# Fitting a nanobody to a peptidase M4 domain-containing protein

The site posed a problem of mixed chemistry. Tyrosines and aliphatic side chains, which gain from burial, lay beside arginine, aspartate and glutamine, which need polar partners once water is displaced. The target was a peptidase M4 domain-containing protein from Bacillota, possibly just one domain of it. No binding was measured, and every structure and outcome here is a computational prediction.

Target sequence: MLRYYYNTWDYWINYRIDIETAIRIALRQVPGRVIKAELDTENGLLVYEVKILTDYGVYEVKINADTGRIIEIDRD

Starting nanobody: QVQLVESGGGLVQAGGSLRLSCAASGSVSVSNMAGWYRQAPGKQRELVAAIVSIASPNYADSVKGRFTLSRDNAKNTVYLQMNSLKPEDTAVYYCNVYWGESYWGQGTQVTVSS

Numbering is sequential along each chain and follows no antibody scheme. In the starting model, all three CDRs and the framework gathered around the target's loop residue Y56. CDR1 also reached the helix bearing target R28 and Q29, while CDR2 extended across the target's strand residues Y59, I73 and R75. The starting design served as the first lead.

## N32G and N58D

Binder N32 in CDR1 hydrogen-bonded to the backbone of target R28 and touched Q29, while N58 in CDR2 lay against target R75. Compared with the start, the variant carrying N32G and N58D showed a gain in predicted affinity and became the current lead.

D58 added a salt bridge to R75. G32 made no lasting contact, and binder Y98 lost its hold on target D55 and Y56. The charge pair plausibly outweighed those losses, though neither mutation was tried alone.

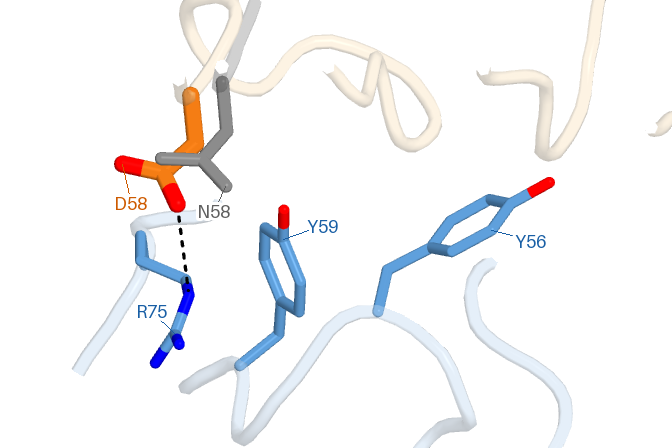
N58D with target Y56, Y59 and R75; in close-ups, the old side chain is gray, the new one orange and target residues blue. Each close-up shows one of several predicted models, with close polar atoms joined by dashes; a bond that most other predictions lack is treated as absent in the text.

## A34Q and D58F

Binder A34 in CDR1 only grazed target Y56, and D58 held the salt bridge. Our calculations indicated that A34Q with D58F favored complex formation, so both were carried forward.

F58 rested on target R75, Q34 remained marginal, and binder N96 gained packing against target Y56. The salt bridge was evidently dispensable, perhaps because an aromatic face suits arginine's flat, charged head.

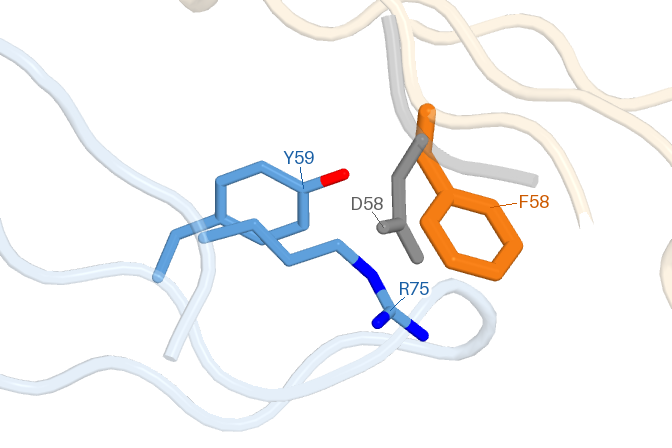
D58F with target Y59 and R75.

## G35A and F58R

Binder G35 in CDR1 hydrogen-bonded through its backbone to target Y56, and F58 covered target R75. I'd call G35A with F58R a heavy loser for predicted binding.

No reliable pose emerged. A methyl group may have crowded Y56, or the new arginine may have repelled R75.

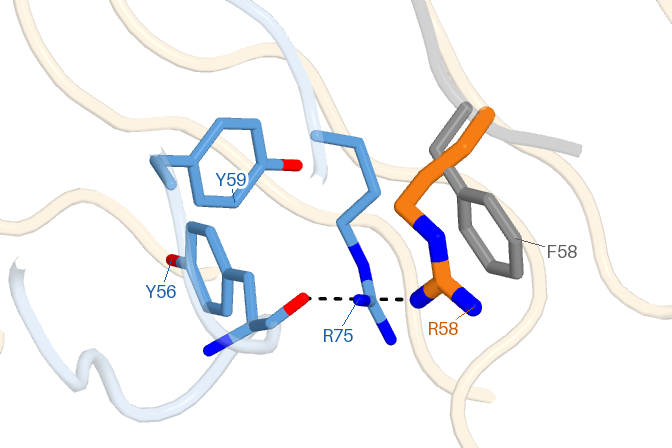
F58R with target Y56, Y59 and R75.

## I54T and N96D

Binder I54 in CDR2 leaned on target I73, while N96 in CDR3 held target Y56 through packing and both backbone and side-chain hydrogen bonds. I54T with N96D left the nanobody a much weaker binder in the model.

Its placement was uncertain. Threonine offers less nonpolar surface, and aspartate replaces a hydrogen-bond donor with a charge that is costly to bury; either could have hurt.

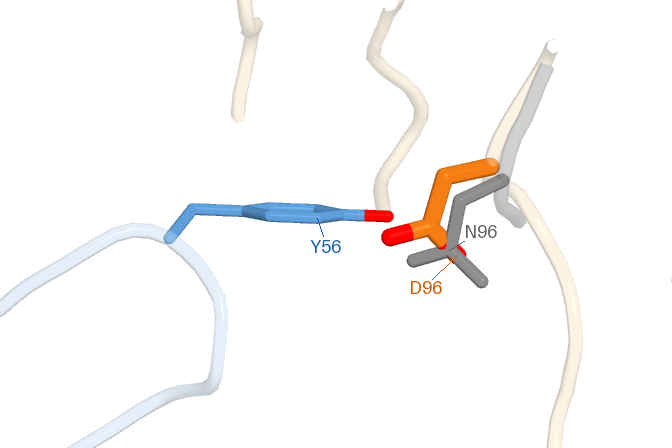
N96D with target Y56, the variant laid onto the earlier design's pose.

## V52L and F58D

Binder V52 in CDR2 nestled among target V30, Y56 and Y59, with F58 on target R75. The V52L and F58D variant was predicted to bind far less avidly than the current lead.

The model found no convincing arrangement. Since an earlier lead had accommodated D58, I suspect leucine overfilled valine's niche, although losing the ring may have contributed.

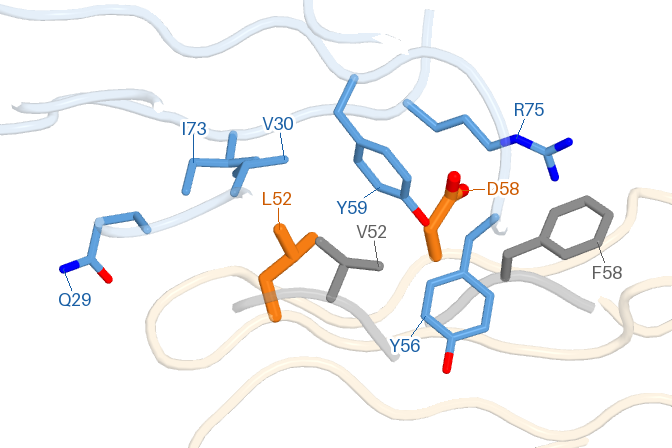
V52L and F58D with target Q29, V30, Y56, Y59, I73 and R75.

## Q34A and S53G

Binder Q34 skimmed target Y56, and S53 in CDR2 hydrogen-bonded to target Q29. As far as predicted binding went, Q34A with S53G was strongly detrimental.

A34 remained marginal, and G53 merely brushed target I73, though binder I54 picked up target E72. The missing hydrogen bond, perhaps with a looser loop, was a likely cost.

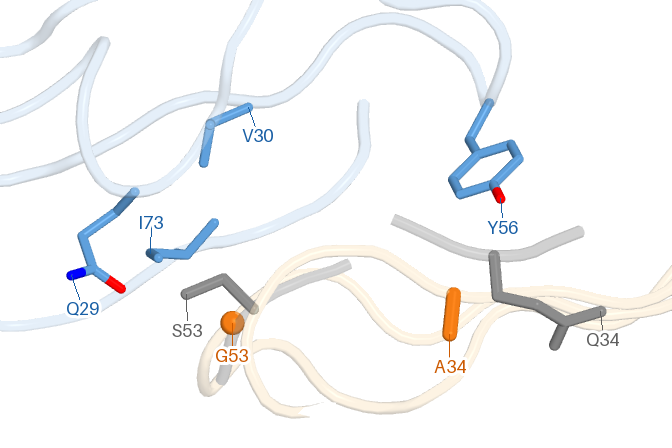
S53G and Q34A with target Q29, V30, Y56 and I73.

## G32L and S56R

Neither binder G32 in CDR1 nor binder S56 in CDR2 touched the target consistently. Relative to the current lead, G32L with S56R raised the predicted affinity, and this variant took its place.

L32 settled against target Q29, binder S53 added packing on the same glutamine, and R56 just reached target I73. Better coverage of Q29 was a reasonable explanation, but the two contributions could not be separated.

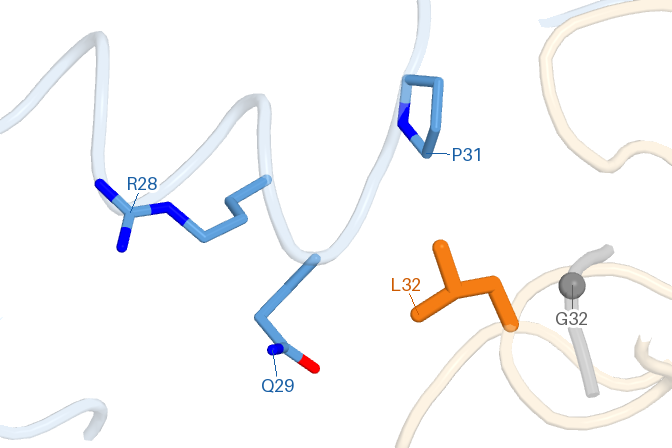
G32L with target R28, Q29 and P31.

## V52W and F58Q

Binder V52 filled the space between target V30, Y56 and Y59, and F58 lay on target R75. The calculations indicated that V52W with F58Q strongly disfavored complex formation.

No dependable complex was obtained. Tryptophan was probably too large for the niche, and glutamine also gave up the aromatic face.

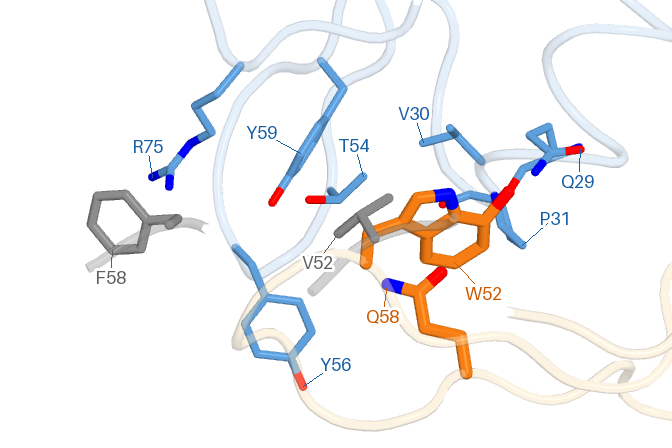
V52W and F58Q with target Q29, V30, P31, T54, Y56, Y59 and R75.

## M33H and V52E

Binder M33 in CDR1 spanned target P31, T54 and Y56, adjoining the patch under binder V52. On the prediction, I'd count M33H with V52E a severe loss for binding.

The pose was unresolved. Both mutations put polar groups on largely nonpolar surface, where shedding water would presumably go uncompensated.

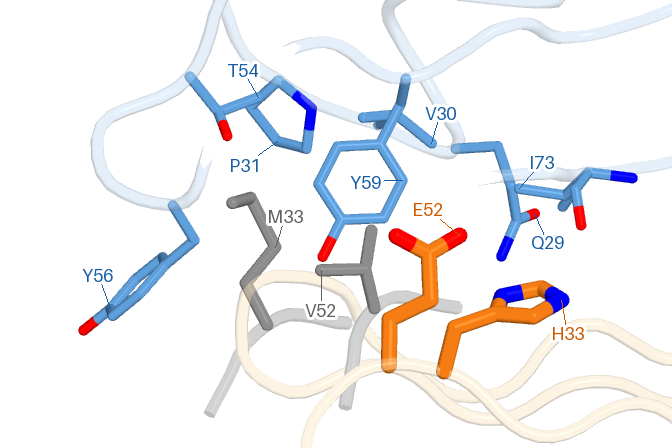
V52E and M33H with target Q29, V30, P31, T54, Y56, Y59 and I73.

## Q34N and S53W

Binder Q34 sat at the fringe of target Y56, while S53 both touched and hydrogen-bonded to target Q29. Q34N with S53W made the nanobody a far weaker predicted binder.

N34 stayed peripheral. W53 spread over target Q29, I70 and I73, and framework Y37 gained a hydrogen bond to the backbone of target D55. These additions apparently could not replace the serine's bond and compact fit.

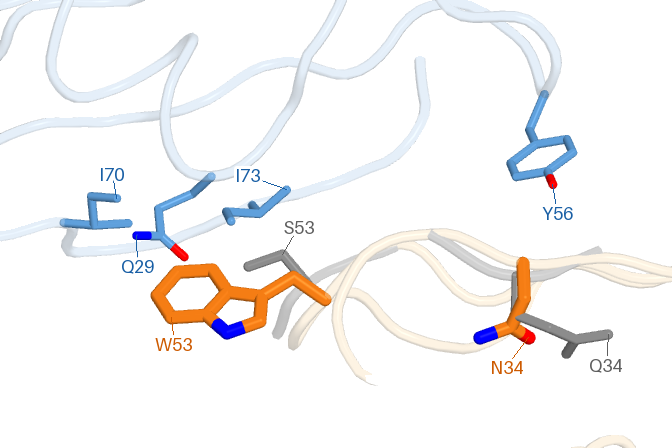
S53W and Q34N with target Q29, Y56, I70 and I73.

## V52Y and R56L

Binder V52 met target V30, Y56 and Y59, whereas binder R56 hardly reached target I73. With V52Y and R56L, the nanobody was expected to bind much less avidly than the current lead.

It could not be placed reliably. Given how little R56 touched, crowding at position 52 again seemed the likelier cause.

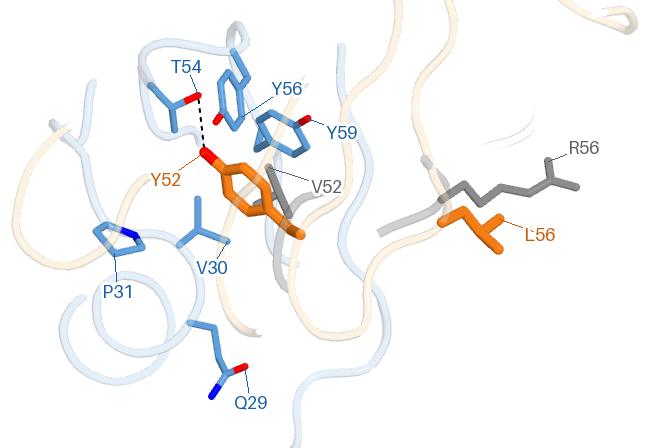
V52Y and R56L with target Q29, V30, P31, T54, Y56 and Y59.

## S53V and F58Y

Binder S53 engaged target Q29, and F58 engaged target R75. For modelled binding, S53V with F58Y was highly detrimental.

Y58 kept the contact with R75, but V53 left Q29 for target I73. That pointed toward the lost serine hydroxyl, without isolating it.

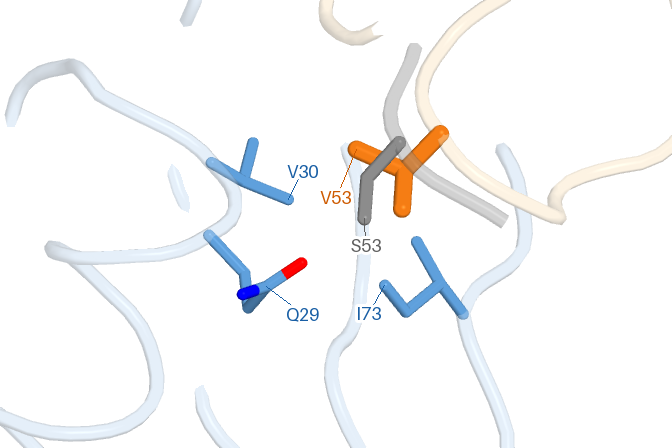
S53V with target Q29, V30 and I73.

## R56S and F58K

Binder R56 brushed target I73, with F58 against target R75. Beside the current lead, the variant carrying R56S and F58K showed a large drop in predicted affinity.

S56 had no stable partner. K58 hydrogen-bonded to the backbone of target Y56 and still touched R75, but brought two positive charges together. Earlier leads had carried S56, so repulsion was the more persuasive reading.

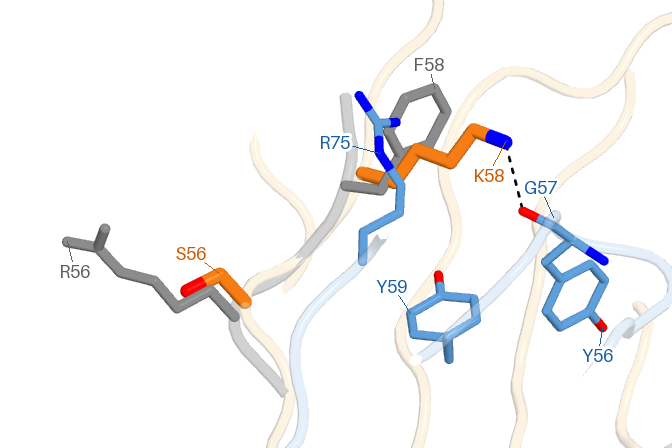
F58K and R56S with target Y56, G57, Y59 and R75.

## F58Y and Y98K

Binder F58 lay on target R75, and Y98 in CDR3 by now rested on target P31. Our calculations found F58Y with Y98K roughly neutral toward complex formation, and the current lead was kept.

Y58 preserved the R75 contact. K98 traded P31 for target D55 and Y56, forming a salt bridge with D55. Unless opposing effects cancelled, tyrosine was acceptable at 58, strengthening the earlier suspicion of S53V.

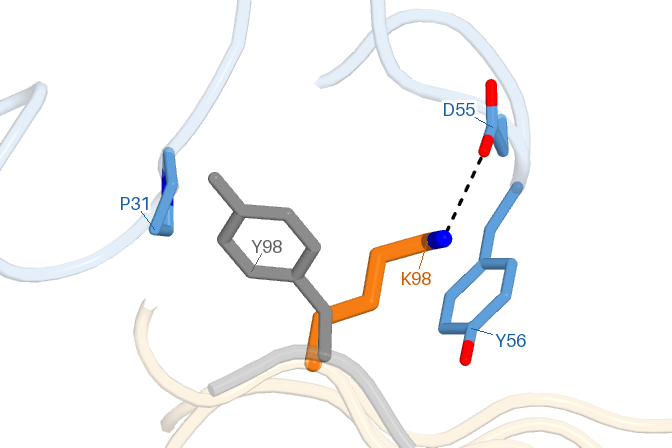
Y98K with target P31, D55 and Y56.

## L32W and Y98D

Binder L32 covered target Q29, and Y98 touched target P31. I'd call L32W with Y98D a major loser in predicted binding.

W32 found no steady contact, binder S53 lost its packing on Q29, and D98 sat near the like charge of target D55. Uncovering Q29 and adding repulsion probably outweighed new contacts from binder M33 to target V30 and binder W99 to target P31.

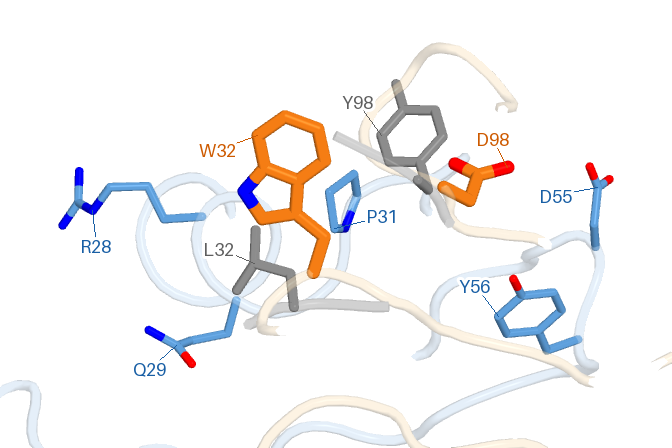
Y98D and L32W with target R28, Q29, P31, D55 and Y56.

## A55M and F58L

Binder A55 in CDR2 tucked against target Y59 and I73, near F58 on target R75. A55M with F58L left the nanobody a much poorer binder by prediction.

No trustworthy pose was found. Methionine may not have fitted alanine's space, and leucine offered R75 neither a ring nor an opposite charge.

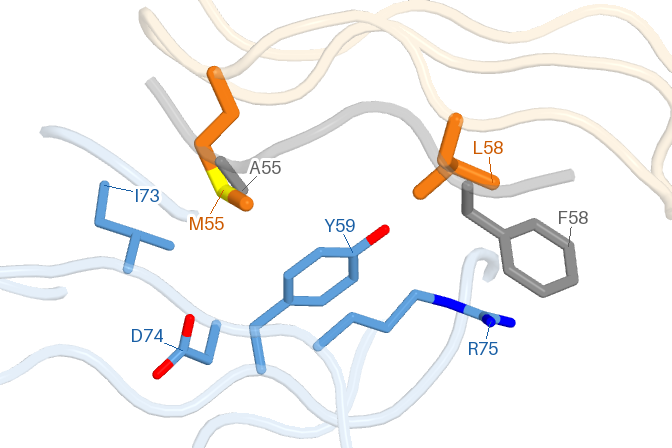
A55M and F58L with target Y59, I73, D74 and R75.

## S53Q and V97D

Binder S53 hydrogen-bonded to target Q29, while V97 in CDR3 scarcely met target Y56. The S53Q and V97D variant was expected to bind far less avidly than the current lead.

Q53 touched target Q29 and I73 without the hydrogen bond, suggesting that polarity alone could not replace serine. D97 remained marginal, so the contacts did not reveal any cost it carried.

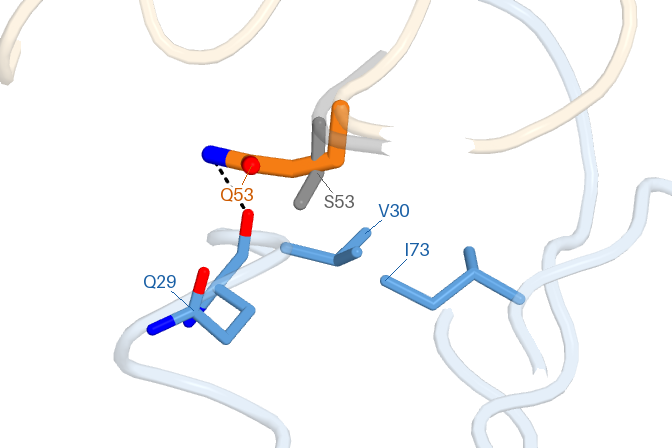
S53Q with target Q29, V30 and I73.

## What the predictions favored

The best design was the lead established by G32L and S56R. It differed from the start by N32L, A34Q, S56R and N58F, with a confidently modelled interface and much better predicted binding.

Final nanobody: QVQLVESGGGLVQAGGSLRLSCAASGSVSVSLMQGWYRQAPGKQRELVAAIVSIARPFYADSVKGRFTLSRDNAKNTVYLQMNSLKPEDTAVYYCNVYWGESYWGQGTQVTVSS

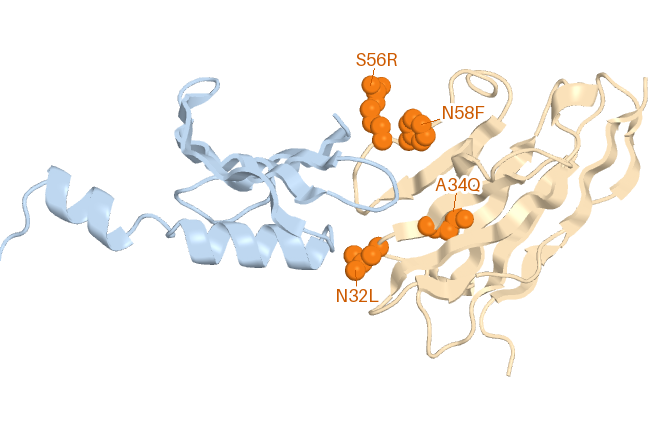
The whole final complex, with the target pale blue, the binder pale orange and side chains that differ from the start as orange spheres.

Because mutations came in pairs, the preferences at single positions are inferences. The predictions favored enclosing target Y56 with binder M33, G35, Y37, L47, A50, V52 and N96, keeping the hydrogen bonds from G35 and N96. They favored compact nonpolar residues at binder 52 and 55, with I54 against target I73; every variant with a larger or charged residue at 52 lost its reliable pose.

At target Q29, they favored leucine at binder 32 and a small hydrogen-bonding serine at 53, where no replacement kept the bond. Target R75 was best served by an aromatic ring at binder 58, with aspartate workable in an earlier lead, and binder 98 appeared to accept tyrosine or lysine. The changes to avoid, on these predictions, were added bulk in the snug positions, polar groups on the nonpolar patch, a positive charge facing target R75 and a negative one beside target D55.